User: The target is a bacterial DUF433 domain-containing protein, and the binder is a 73-residue minibinder.

Target: MVQATEHIYIVRDDAILGGEPIIRGTRTPVRAIVESWRMGAAPEEIPQGLPHLTLAQVFDALSYYLEHQSEVNSYIERNRIPEELIDSV

Starting binder: MSEKEIEKEEQKREKKALKEFKKLLKKNGVTSEEIEKALKKNKKEAEYYLFKILKDPDTVETYFNLFLWNLRR

This is the structural model for those sequences.
Amino acid sequence: MVQATEHIYIVRDDAILGGEPIIRGTRTPVRAIVESWRMGAAPEEIPQGLPHLTLAQVFDALSYYLEHQSEVNSYIERNRIPEELIDSV
Amino acid sequence: MSEKEIEKEEQKREKKALKEFKKLLKKNGVTSEEIEKALKKNKKEAEYYLFKILKDPDTVETYFNLFLWNLRR
């Protein structure tokens, strides 16, 4: 079911992307917003690429990321760890 | 589940993502010329979003929208 986080617009839904942090009411994961920001999009430009989002939602997702970097970065790296990382343990 | 079984499932998911990507390209009237232009102009961004589109069918639409914006900005 939907699980709230400490961020008003950021939730988890077990039925959506395995419970990954998403924007409430959408299927848009926080990681996609972070990736766009890292690629050089200013926060106010991100809704141009994701037009269903408001700027408030974008800032909330970036704030969530800054407080949960390890979690969001692991989602950015995909669900599956590359074989070279597996061998390093 | 074995690592080989996980890789087979990942390949099935990637094939599904490709199918969805092709549907979205057609729906939005995206040409191969547009994609080639983006790969020359904004290579890192275009390749990054293409990678994300093709790796995971559950997020194809999200990364397609970012890809399309990158193509046309």

Where do they meet?

Model: The binder's third and fourth helices cover a site that mixes charged target residues, such as R31 and E35, with nonpolar ones, such as L17, M39 and L50. All structures and binding effects here are computed, with no experimental test.

User: What does N65S do in the first round?

Model: Binder N65, in helix 4, only grazes target G49 and L50. The edit ranks higher and gives the new working design. Serine hydrogen-bonds to the G49 backbone, and binder D58 gains a backbone hydrogen bond to target R27. The benefit may come from removing an ill-suited asparagine as much as from either bond.

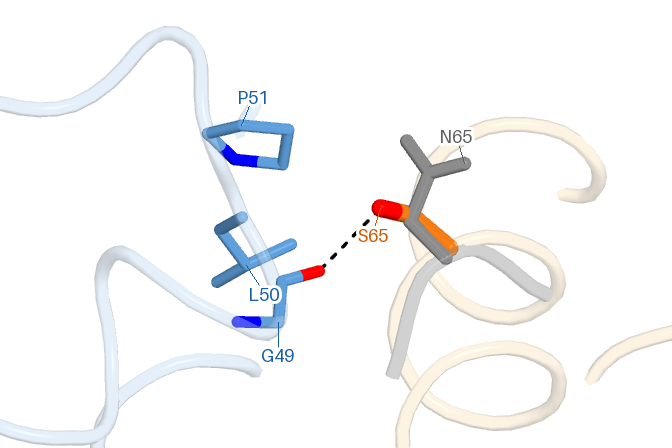
N65S is shown with the old side chain gray, the new one orange, and target G49, L50 and P51 blue. Throughout, dashed lines are the polar contacts of just the one model drawn; the description keeps to bonds found in a majority of the models.

User: What about Y48K with W69L?

Model: Binder Y48, in helix 3, hydrogen-bonds to target E35 and rests on M39, while W69 covers target A41, E45, Q48 and G49. The pair is predicted to be severely damaging and is dropped. No reliable binding pose emerges, perhaps because two broad aromatic surfaces disappear together.

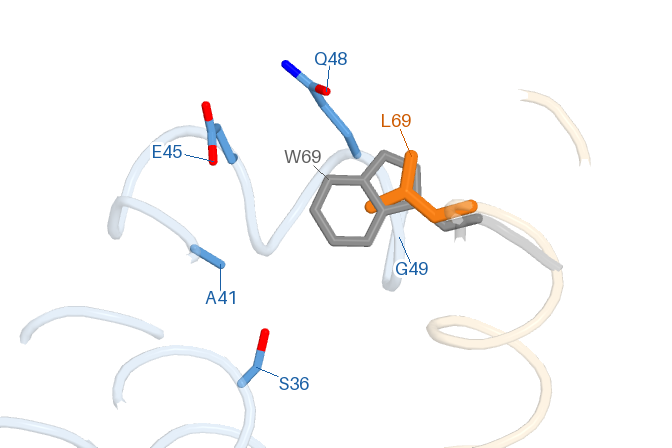
W69L is shown near target A41, E45, Q48 and G49.

User: And K43V with S65L?

Model: Binder K43, in helix 3, brushes target V89, and S65 bonds to target G49. The ranking is about level, so the working design stands. V43 makes no lasting contact, while L65 leans on target L50, possibly replacing the hydrogen bond with nonpolar packing.

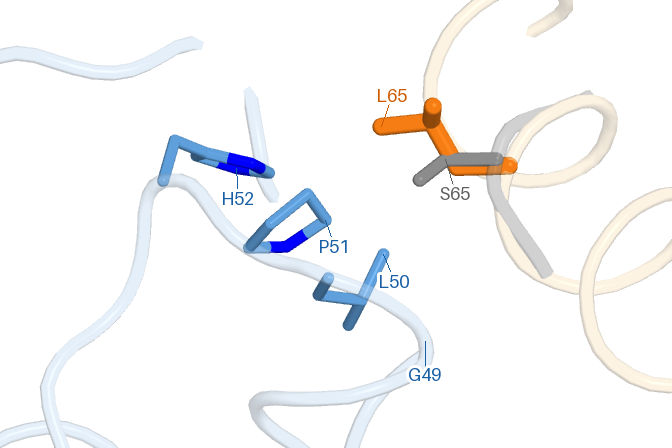
S65L is shown beside target G49, L50, P51 and H52.

User: How does D58W fare?

Model: Binder D58, in the loop between helices 3 and 4, bonds through its backbone to target R27. Tryptophan ranks lower and is dropped. It lies against R27 without that bond, and a small acid probably suits this positive neighbor better.

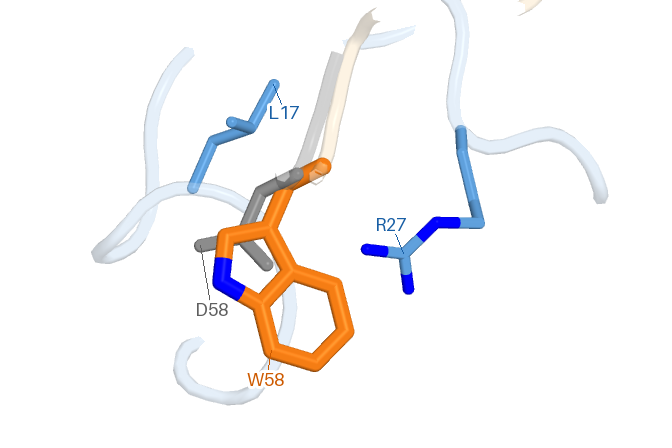
D58W is shown with target L17 and R27.

User: What happens with E45K and Y48F?

Model: Both binder residues touch target M39 from helix 3, and Y48 also bonds to target E35. The pair is superior by the score and enters the working design. Both M39 contacts persist, and F48 touches target E35 and I81. Binder R73 gains a salt bridge to target E45, while D58 loses its backbone bond. The tyrosine hydroxyl seems dispensable, though neither edit can be credited alone.

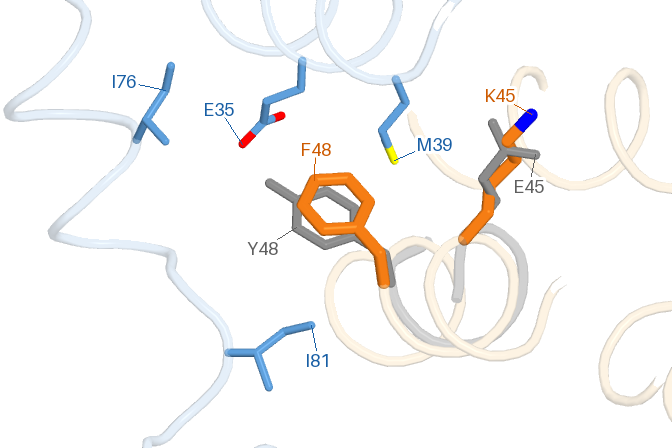
Y48F and E45K are shown with target E35, M39 and I81.

User: And K45W with T59I?

Model: Binder K45 rests on target M39, and loop residue T59 on target L17. This variant ranks far lower and is discarded. W45 scarcely reaches M39, while I59 still meets L17. Poorer packing or the missing threonine hydroxyl could matter, but the contacts hardly explain so large a fall.

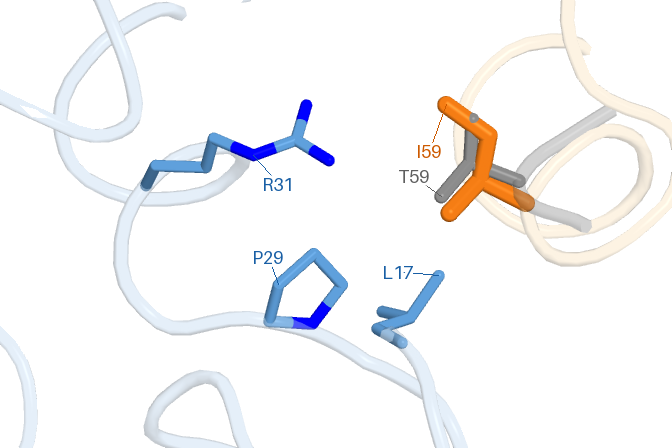
T59I is shown near target L17, P29 and R31.

User: What does W69Y do?

Model: Binder W69, in helix 4, spans target A41, E45, Q48 and G49, hydrogen-bonding to Q48. The edit is expected to reduce affinity, so tryptophan stays. Tyrosine bonds to target E45 and Q48 but loses A41, suggesting that ring area matters more here than an extra hydrogen bond.

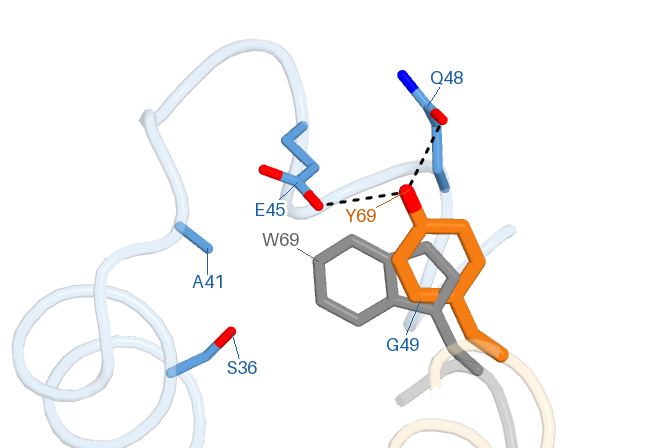
W69Y is shown against target A41, E45, Q48 and G49.

User: How about F51K?

Model: Binder F51, in helix 3, nestles against target I81, P82 and L85. Lysine is inferior by the score and is not kept. It touches target I81 and I86, but a flexible, charged chain probably covers this nonpolar patch less well.

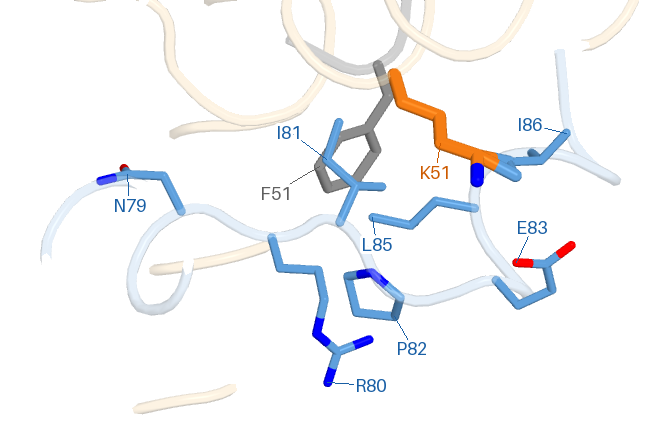
F51K is shown among target I81, P82, L85 and I86.

User: And S65T with L66Y?

Model: Binder S65 bonds to target G49, while neighboring L66 sits against target S36, G49 and L50. The pair is predicted to be highly damaging and is dropped. The binder has no dependable placement. Tyrosine may crowd the leucine's space, though threonine could contribute.

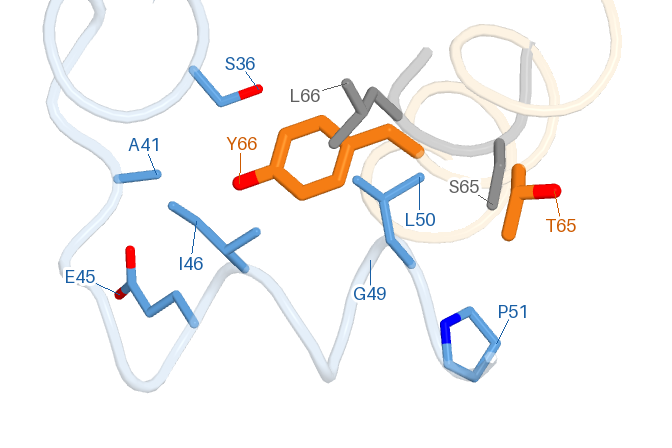
L66Y and S65T are shown near target S36, G49 and L50.

User: What comes of K52R with Y63S?

Model: Binder K52, in helix 3, forms a salt bridge with target E35 and bonds to the N79 backbone, but sits near positive R31. Binder Y63, in helix 4, bonds to target R31 and E35 and covers A32. The variant ranks far lower and is set aside. No convincing complex is predicted. Losing tyrosine's ring and hydroxyl is a plausible cause, but is not isolated.

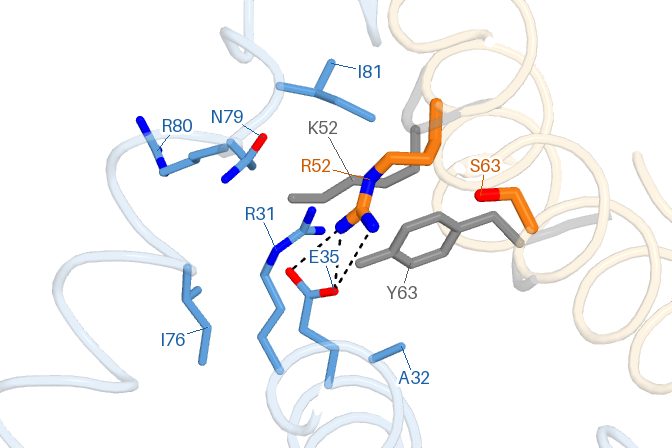
K52R and Y63S are shown with target R31, A32, E35 and N79.

User: What about E47L with K52Q?

Model: Binder E47, in helix 3, skims target I81, and K52 lies by target R31, E35 and N79. The pair is expected to enhance affinity greatly and joins the working design. L47 contacts target I86 and V89, and binder K43 now bonds to both their backbones. Q52 gives up the salt bridge but bonds to R31 and the N79 backbone. Added nonpolar packing and relief of charge repulsion may both help.

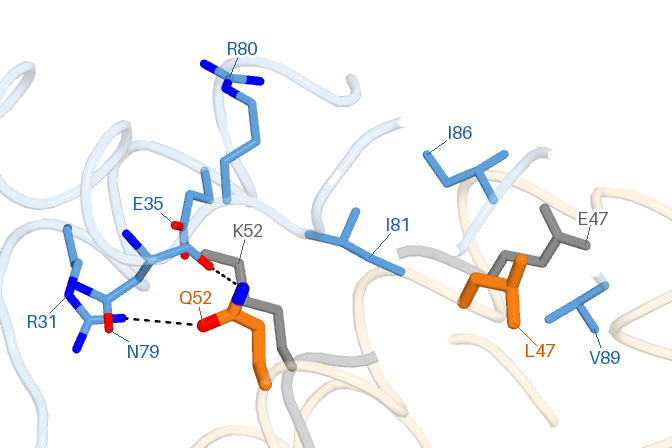
K52Q and E47L are shown with target R31, N79, I86 and V89.

User: How does S65F fare?

Model: Binder S65 still bonds to the target G49 backbone. Phenylalanine is predicted to be tolerated, with no clear gain, so serine stays. The ring hardly meets G49, and binder L66 loses its contact there. The serine's bond thus appears optional.

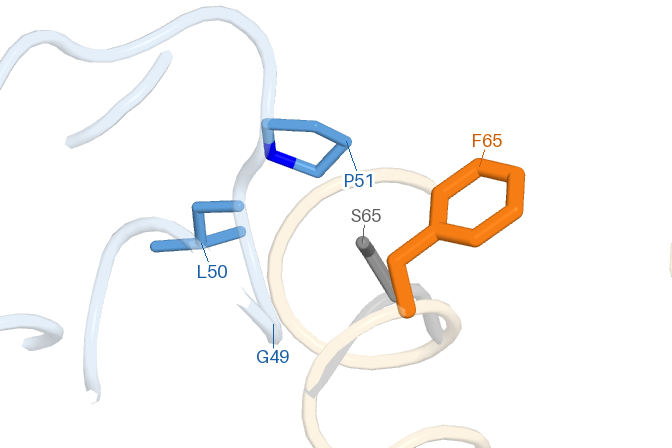
S65F is shown beside target G49, L50 and P51.

User: And K55L with D58R?

Model: Binder K55, in helix 3, rests on target N79. D58 now touches target L17, hydrogen-bonds with L17 and R27, and forms a salt bridge with R27. The variant is predicted to bind much more weakly and is dropped. L55 touches target N79 and I81, but R58 retains only the L17 packing, and binder F51 and T59 lose some contacts. Placing a positive charge beside R27 probably contributes.

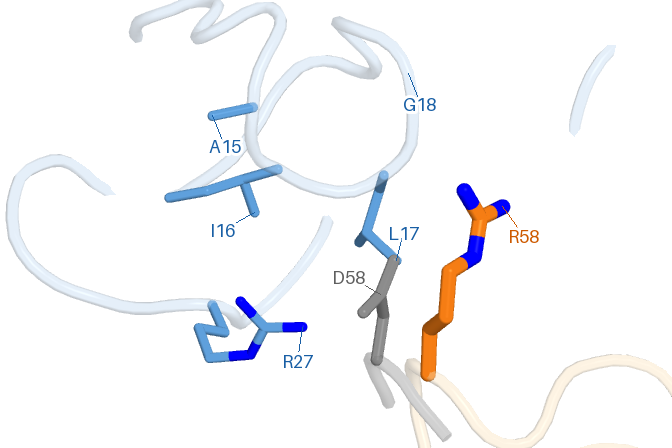
D58R is shown near target I16, L17 and R27.

User: What do D58K and L66Q do?

Model: Binder D58 engages target L17 and R27, while L66 lies on target G49 and L50. The pair ranks lower, leaving the working design unchanged. K58 keeps only the L17 packing. Q66 still touches L50 and bonds to the backbones of target A32 and G49. The lost salt bridge may outweigh those bonds, or glutamine may itself be too polar.

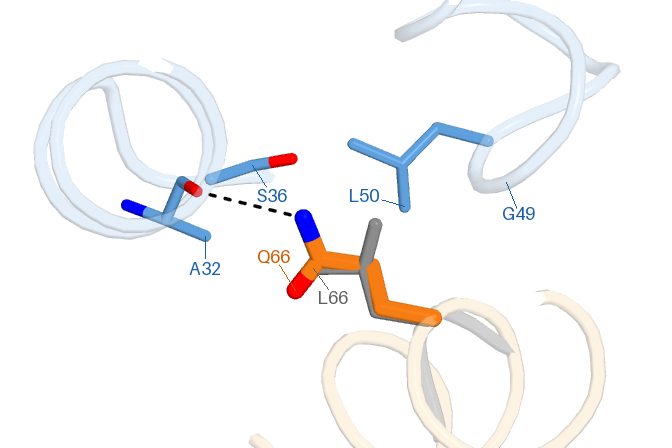
L66Q is shown with target A32, S36, G49 and L50.

User: How about L47Y?

Model: Binder L47 contacts target I86 and V89. Tyrosine is inferior by the score, so leucine remains. The ring touches only V89, suggesting that a compact, branched chain fits the two residues better.

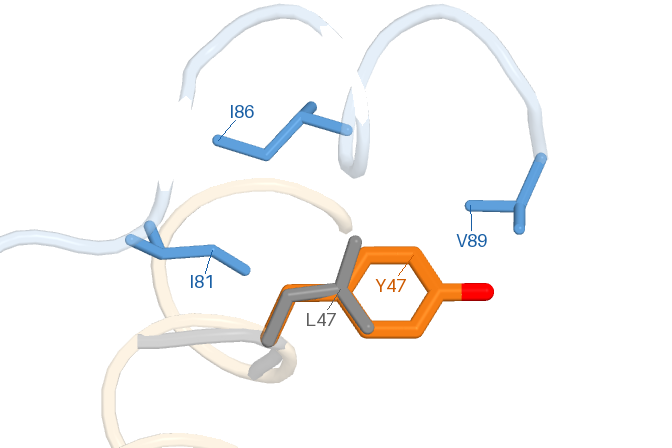
L47Y is shown near target I81, I86 and V89.

User: And F51Y with N70L?

Model: Binder F51 covers target R80, I81, P82 and L85, while N70, in helix 4, has no stable target contact. The ranking is essentially unchanged, and neither edit is kept. Y51 holds all but R80, and L70 stays unengaged, so an aromatic ring at 51 seems sufficient.

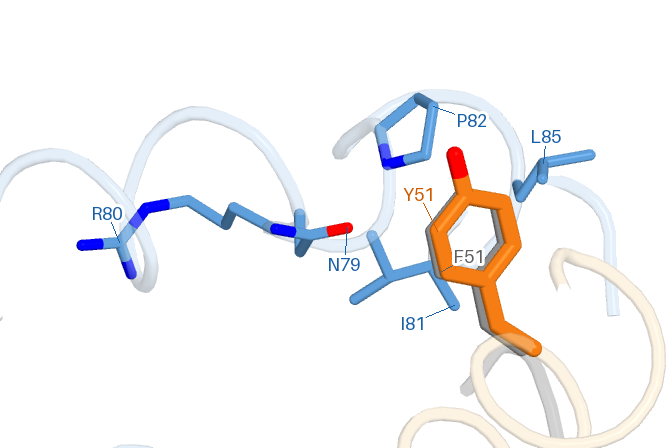
F51Y is shown against target R80, I81, P82 and L85.

User: What happens with L47G and D58E?

Model: Binder L47 lies against target I86 and V89, and D58 engages target L17 and R27. The pair is expected to reduce affinity sharply and is discarded. G47 merely brushes target I81, and E58 keeps the L17 packing without the polar bonds. Glycine removes a nonpolar side chain and glutamate may be too long, so either could be responsible.

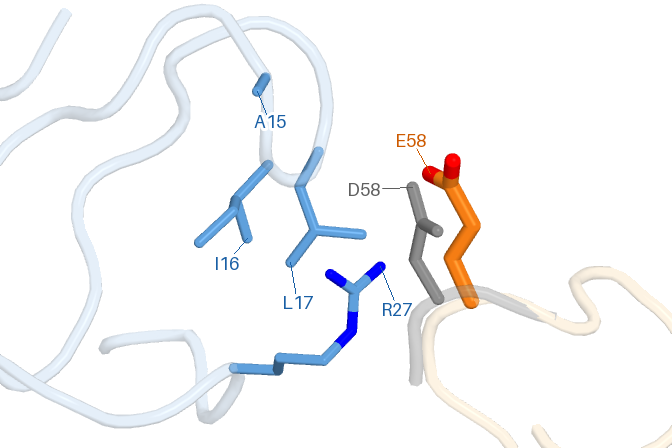
D58E is shown with target A15, I16, L17 and R27.

User: Which design is best overall?

Model: The working design from round 11, carrying E45K, E47L, Y48F, K52Q and N65S, ranks far higher than the start and has a confidently predicted interface.

Final binder: MSEKEIEKEEQKREKKALKEFKKLLKKNGVTSEEIEKALKKNKKKALFYLFQILKDPDTVETYFSLFLWNLRR

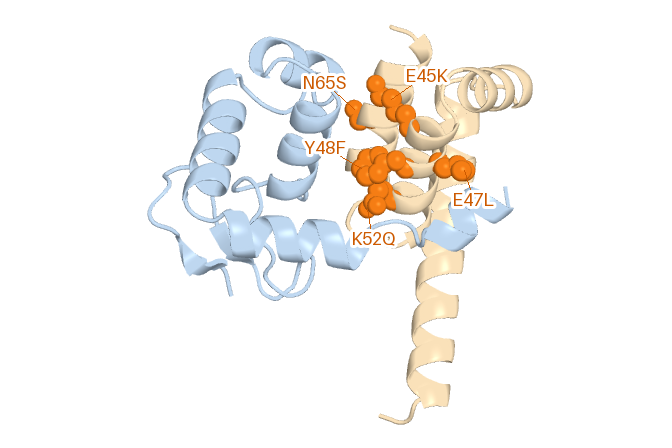
The final complex shows the target in pale blue, the binder in pale orange, and changed side chains as orange spheres.

User: What does this target want from a binder?

Model: In helix 3, the predictions favor leucine at 47 against target I86 and V89, an aromatic ring at 51 over target I81, P82 and L85, and phenylalanine at 48 by target M39. A neutral, polar glutamine at 52 appears to suit target R31.

In the loop, they favor aspartate at 58 beside target R27. In helix 4, they favor tyrosine at 63 for target R31 and E35, leucine at 66 on target L50, and tryptophan at 69 reaching target A41. Binder position 65 accepts serine, leucine or phenylalanine.

They disfavor lysine at 51, tyrosine at 47, a smaller ring at 69, and bulky or positive residues at 58. The preferences at 48, 52, 63 and 66, and the case against positive charge at 58, rest on paired edits and are less certain.